User: The target is antibiotic biosynthesis monooxygenase from Shewanella.

Target sequence: MIAVIFEVVPTKEGKEEYLHVAAEMRQYLEGRKGLISIERFQSLTDDGKVLSLSFWDDMASITQWRNQMAHSIAEQTGIVPCLFNAYRIRVAEVVQDYSETVHEAAE

Starting minibinder: GKILMDRLKVTIERIGDTPRRRVTVRIEEFEEGDPENARTIMTLTFTAKNEKRAKLIAGAAQHLFDHMLQ

Predicted structure:
């Protein structure tokens, strides 16, 4: 299992649009072969930072999906505004996976 | 066999004589080597209050499409 850890600091100007478009484009991500899950988190200590965390079956699933995408960035000719002050991506192997469902206390 | 490819198409259109814009984000599927026979697999439509906001939406869509797997 591979974790993809994408840290993003959007510009103040672009943050609202980025999060809105990301929410609407989530449906394109659903049902991707080899994608286990994806979720976005707001940093509690840096209100400018968002984390995109995804889990994948293996590196082959990630590579296959990247190769399927056509690089058509130039089809929207003109200016694509800079949406980020910074970003960082880490790809890591999950070496241990444990979970437990905790029941909520009654009334 | 045949290799299927996805591509992003983004258009920005004026809404009448207003500063508002309609941003259409389309994802198309096509066979490698046959890009003219694409089918639309997803269409998203956004309304932006001006062209600056429309360009931010277009940039976000392009970035999310290009970097979803990084």
């Amino acid at each position: 299992m591979i974790a993809v850890i994408f840290e993003v600091v959007p510009t103040k100007e672009g943050k609202e649009e980025y999060l809105h478009v990301a929410a609407e484009m989530r449906q394109y991500l659903e049902g991707r072969k080899g994608l286990i899950s994806i979720e976005r988190f707001q940093s509690l200590t840096d209100d400018g930072k968002v984390l995109s965390l995804s889990f994948w079956d293996d590196m082959a699933s990630i590579t296959q999906w990247r190769n399927q995408m056509a690089h058509s960035i130039a089809e929207q000719t003109g200016i694509v505004p800079c949406l980020f002050n910074a970003y960082r991506i880490r790809v890591a192997e999950v070496v241990q996976d444990y979970s437990e469902t905790v029941h909520e206390a009654a009334e | 066999g045949k290799i299927l490819m996805d591509r992003l198409k983004v258009t920005i259109e004026r809404i009448g004589d207003t500063p508002r814009r309609r941003v259409t984000v389309r994802i198309e599927e096509f066979e490698e080597g046959d890009p003219e026979n694409a089918r639309t697999i997803m269409t998203l439509t956004f309304t932006a209050k001006n062209e600056k906001r429309a360009k931010l939406i277009a940039g976000a869509a392009q970035h999310l499409f290009d970097h979803m797997l990084q």

Reply: All structures and binding effects here are computed, not measured.

User: How does the binder mutant D6→E compare with the starting design in affinity?

Reply: It is predicted to match it closely, so the start remains the incumbent. On the binder's first strand, either acid hydrogen-bonds to target Y28 and pairs with the backbone of target Q68 and A70. The longer glutamate adds a salt bridge to target R32, perhaps offset by lost contacts with target S72 and P81.

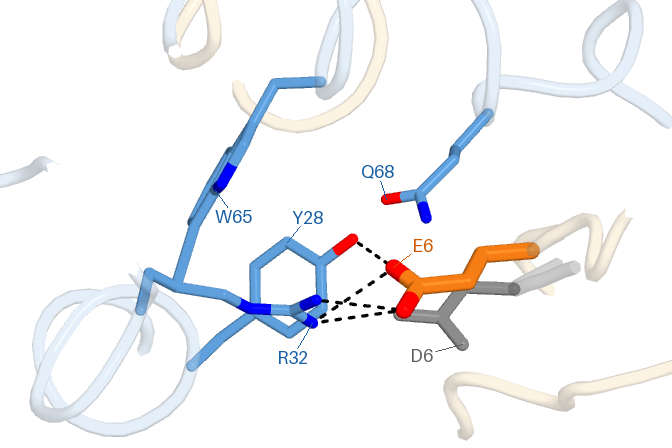
D6→E near target Y28 and R32, with the old side chain gray, the new one orange and target residues blue. In every panel, a dashed line is a polar contact in that particular model; the text follows the consensus of the predictions, so the two can differ.

User: Is L69→V an improvement or a regression?

Reply: Neither; predicted binding is on par, and the incumbent stays. At the end of the binder's helix, both hydrophobic residues rest against target W56 and W65. Valine also meets target R66, while binder K55 leaves target P81.

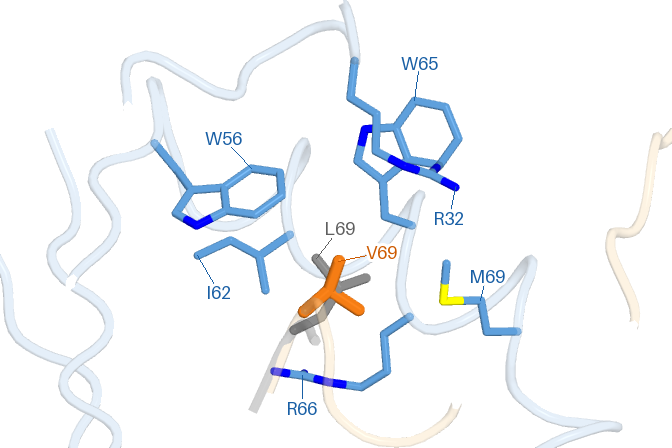
L69→V with target W56, W65 and R66.

User: Following L8→Q, how does the binder compare?

Reply: It is predicted to bind better and becomes the incumbent. In the first strand, leucine offers only a backbone hydrogen bond to target S72. Glutamine hydrogen-bonds to and lies against that serine, and pairs with the backbone of target I73. Binder D66 also gains a bond to target S72's backbone, and binder F65 reaches target M25, suggesting a closer fit across this region.

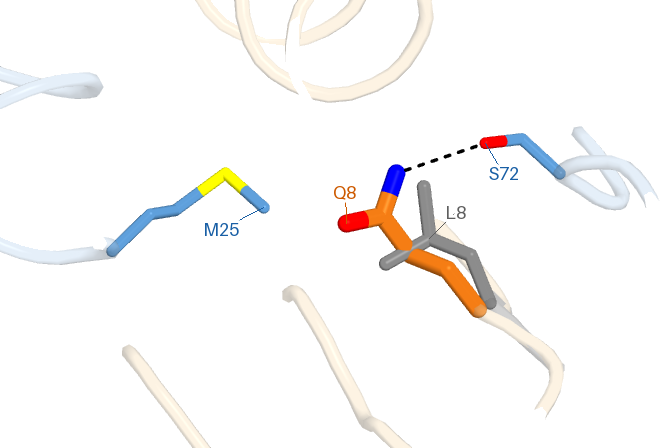
L8→Q with target M25 and S72.

User: Does F30→L/Q62→M make the binder stick better?

Reply: No, predicted binding is far worse. Binder F30, on the second strand, covers target A70, and binder Q62, on the helix, meets target S72. Neither replacement keeps a stable contact, the binder shifts, and its D6 loses backbone pairing. Either change could be responsible.

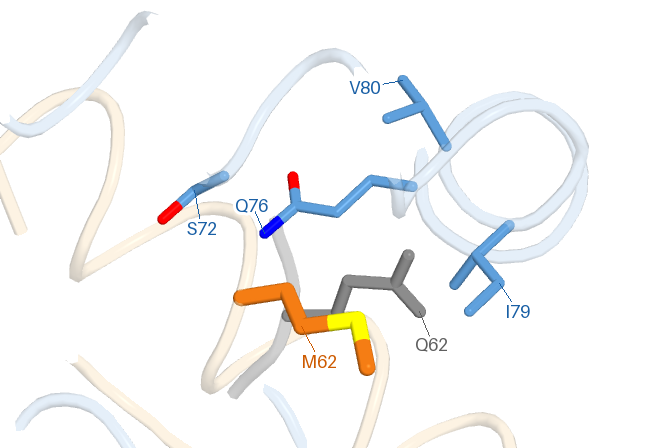
Q62→M with target S72, Q76, I79 and V80.

User: Is the interaction likely to be reinforced by G59→Y/D66→S?

Reply: No, it is predicted to be severely undermined. In the incumbent's helix, G59 grazes target V80, P81 and L83, while D66 hydrogen-bonds to target S72. The mutant cannot be placed reliably, so its contacts are unknown. Tyrosine may crowd the site, or serine may fail to replace aspartate's bonds.

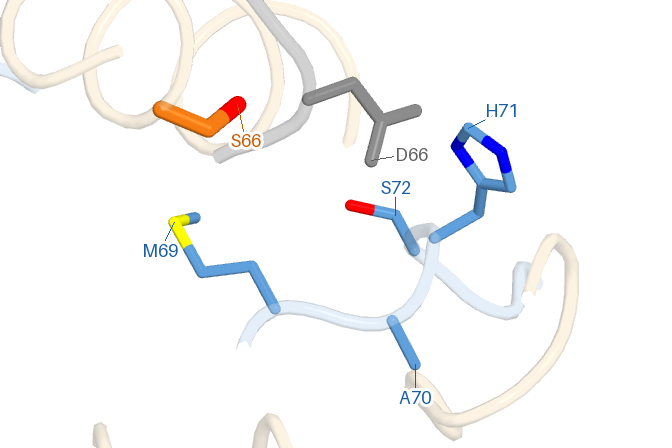
D66→S laid onto the earlier design's pose, with target H71 and S72.

User: Would G33→D leave the binder binding any differently?

Reply: Yes, more strongly in the prediction, and it becomes the incumbent. Neither residue at this loop position holds a contact with the target. Binder M5 gains contact with target A70 and binder L56 leaves target P81, which does not clearly explain the improvement.

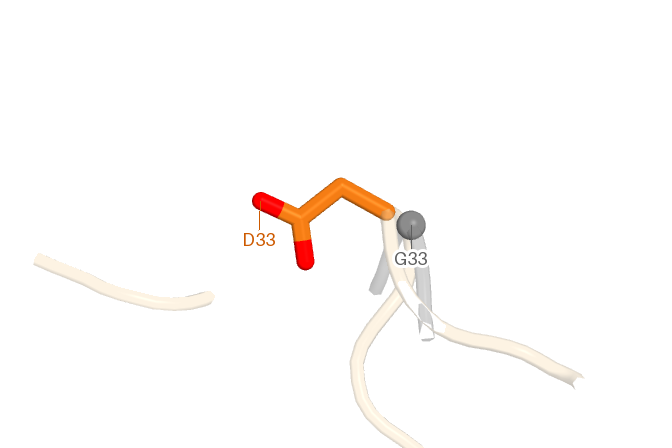
G33→D, with no target residue close enough to draw.

User: How does K9→R compare with the incumbent in affinity?

Reply: Its predicted affinity falls far short. The first-strand lysine lies against target I73 and forms a salt bridge with target E75, whereas arginine only brushes target A70. The binder shifts, losing its M5 contacts and the bond from its D6 to target Y28. Since charge is preserved, arginine's broader tip may be the problem.

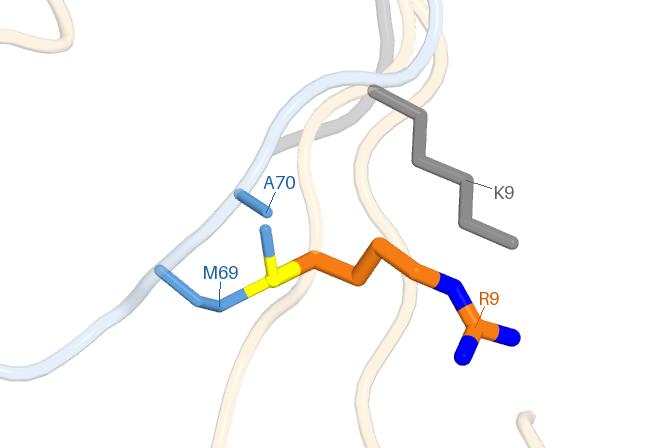
K9→R with target M69 and A70, the old binder laid onto the new pose.

User: Is F65→A an improvement or a regression?

Reply: A predicted regression. From the binder's helix, phenylalanine nestles among target M25, Y28, M69 and H71. Alanine scarcely reaches target M69, probably leaving this largely hydrophobic pocket unfilled. Binder Q8 also loses its hold on target S72.

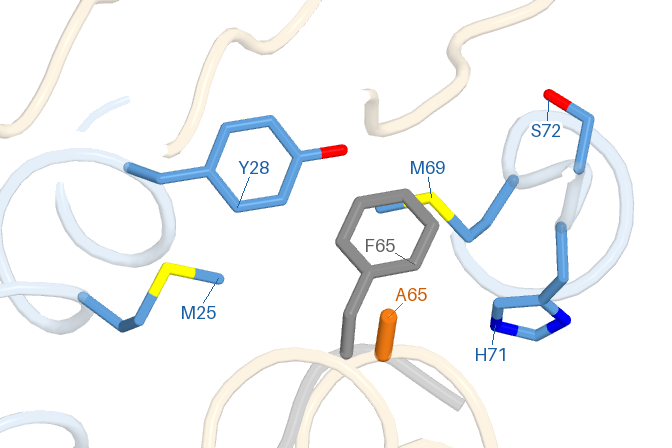
F65→A with target M25, Y28, M69 and H71.

User: Following K9→R/H67→F, how does binding compare?

Reply: It is predicted to be far worse. Arginine again gives up the salt bridge to target E75, while either ring at helix position 67 touches target F6. The binder moves, and its D6 loses bonds to target Y28 and R32. K9→R alone does similar damage, so this says little about H67→F.

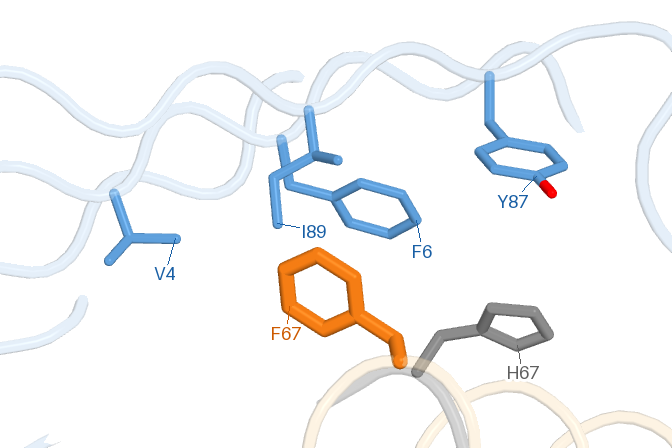
H67→F with target V4, F6, Y87 and I89.

User: Does M5→N make the binder stick better?

Reply: No, it makes modelled binding much worse. The first-strand methionine lies across target Q68 and A70, but the shorter, polar asparagine only skims target N67 and Q68. Binder D6 loses its backbone bond to target A70 and binder Q8 lets go of target S72, suggesting that methionine helps seat the strand.

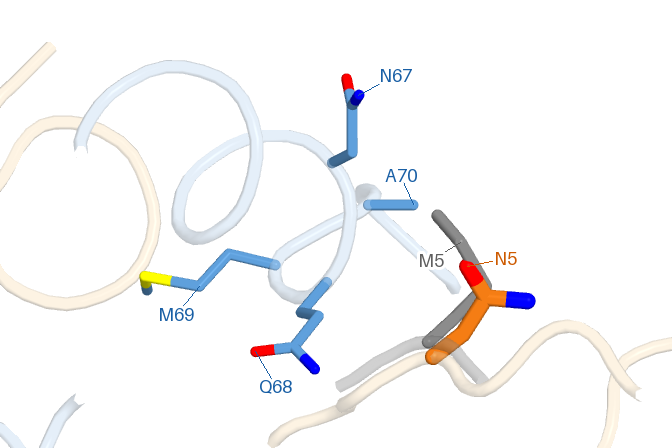
M5→N with target N67, Q68 and A70.

User: Is G59→V/F65→H likely to reinforce the interaction?

Reply: No, it is expected to weaken it greatly. On the helix, valine reaches target I79 and L83, while histidine leaves phenylalanine's pocket for target W65. The binder repositions and loses first-strand contacts. Added bulk at 59 or added polarity at 65 could be to blame; this mutant cannot separate them.

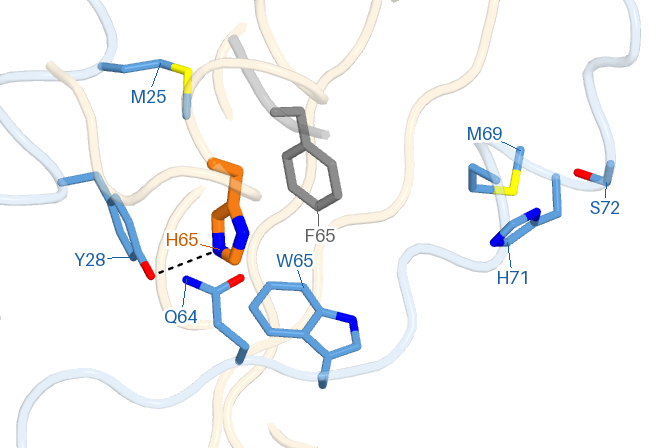
F65→H with target M25, Y28, W65 and M69.

User: Would Q8→A/H63→Q make any difference to binding?

Reply: Yes, predicted binding is stronger, and this mutant becomes the incumbent. Alanine gives up target S72 but keeps the backbone pairing with target I73, so glutamine at 8 seems dispensable here. On the helix, histidine's contacts with target Y18 and F84 give way to a glutamine that hydrogen-bonds to the backbone of target P81 and L83 and rests against target C82, L83 and F84. Those bonds plausibly help, though neither change is tested alone.

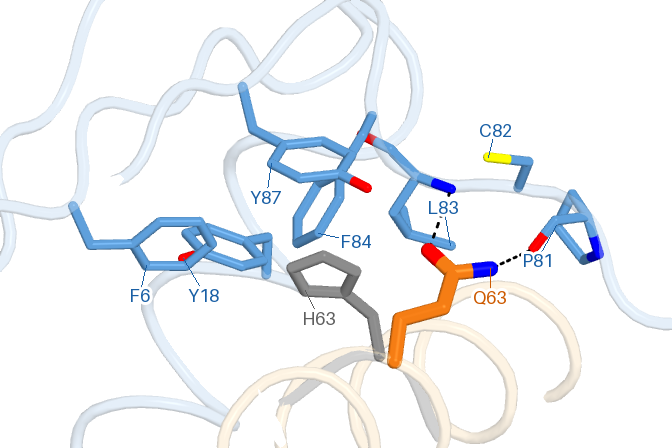
H63→Q with target Y18, P81, C82, L83 and F84.

User: How does H67→F alone compare with the incumbent?

Reply: It falls far short in predicted affinity. The helix histidine touches target F6, F84 and Y87; phenylalanine keeps target F84 and Y87 but loses F6. That modest difference hardly explains so large a drop, though histidine's size or polarity may matter.

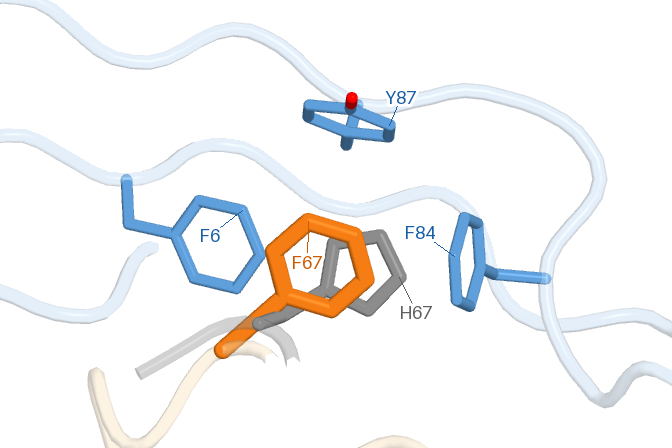
H67→F with target F6, F84 and Y87.

User: Is D6→L/L56→F an improvement or a regression?

Reply: A large predicted regression, with no trustworthy placement of the mutant. In the incumbent, D6 hydrogen-bonds to target Y28 and now forms a salt bridge with target R32, neither of which a leucine side chain can do. On the helix, L56 fits against target E13, G14, E17 and P81, where phenylalanine may be too bulky. Either change could explain the loss.

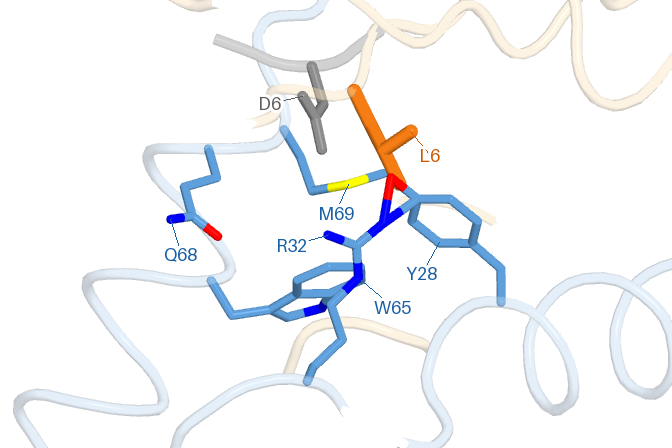
D6→L with target Y28, R32 and Q68.

User: Following D6→E on this incumbent, how does binding compare?

Reply: It is predicted to be comparable, so aspartate stays. Glutamate keeps the same bonds to target Y28 and R32 and the same backbone pairing, although binder R53 loses its bond to target E13. This strand position appears to accept either acid.

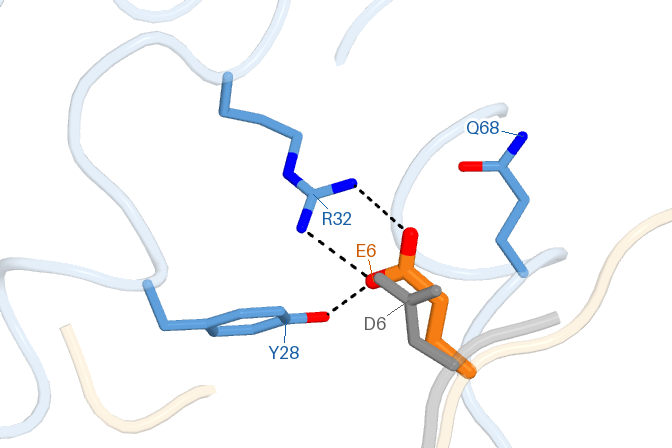
D6→E with target Y28, R32 and Q68.

User: Does D66→R make the binder stick better?

Reply: No, computed binding is far worse. The helix aspartate hydrogen-bonds to target S72, including its backbone, while arginine finds no lasting partner. Contacts with target A70, I73 and E75 also drop away elsewhere, despite a new one with target T77. The site probably needs a short hydrogen-bond acceptor rather than a long, positive donor.

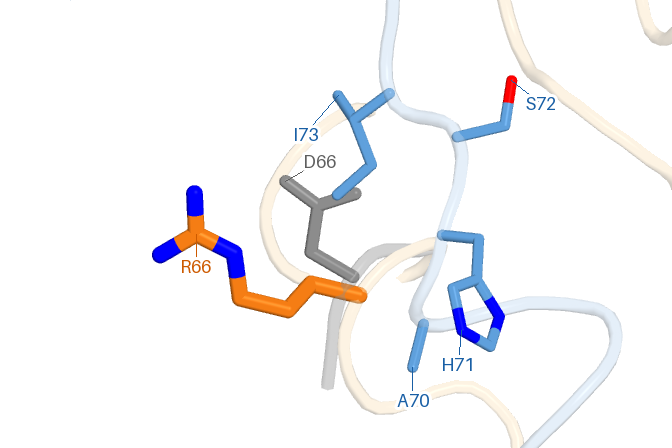
D66→R with target A70, H71, S72 and I73.

User: Which design is best overall?

Reply: The incumbent carrying L8→A/G33→D/H63→Q, with position 8 reached by way of glutamine. It is predicted to bind far better than the start, with a confidently modelled interface.

Final sequence: GKILMDRAKVTIERIGDTPRRRVTVRIEEFEEDDPENARTIMTLTFTAKNEKRAKLIAGAAQQLFDHMLQ

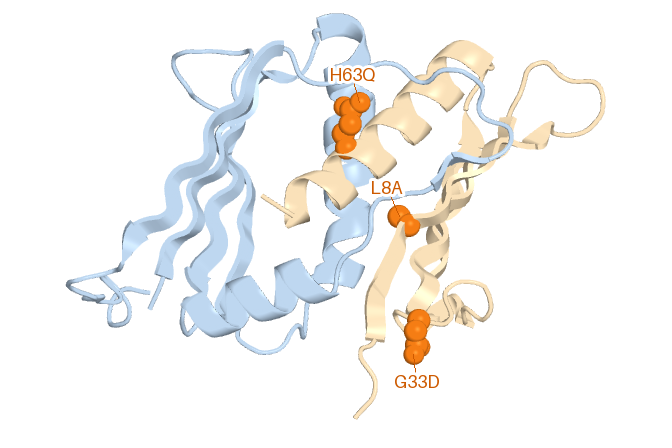
The final complex, with the target pale blue, the binder pale orange and side chains that differ from the start as orange spheres.

User: What does this target want from a binder?

Reply: The predictions favor a first strand that pairs with the backbone of target Q68, A70, I73 and E75. Along it, they favor methionine at binder position 5, either acid at 6 facing target Y28 and R32, and lysine at 9 beside target E75. Glutamine or alanine at 8 supports the pairing. Away from the interface, aspartate is favored at loop position 33, for unclear reasons.

On the binder's helix, they favor phenylalanine at 65 against target M25, Y28 and M69, aspartate at 66 for target S72, and histidine at 67 among the target's aromatics. Glutamine at 63, tested only alongside alanine at 8, bonds to the backbone of target P81 and L83. Binder position 69 accepts leucine or valine.

The predictions argue against asparagine at binder position 5, arginine at 9 or 66, alanine at 65 and phenylalanine at 67. Keeping binder F30, L56, G59 and Q62 also looks prudent, though that evidence comes only from paired changes.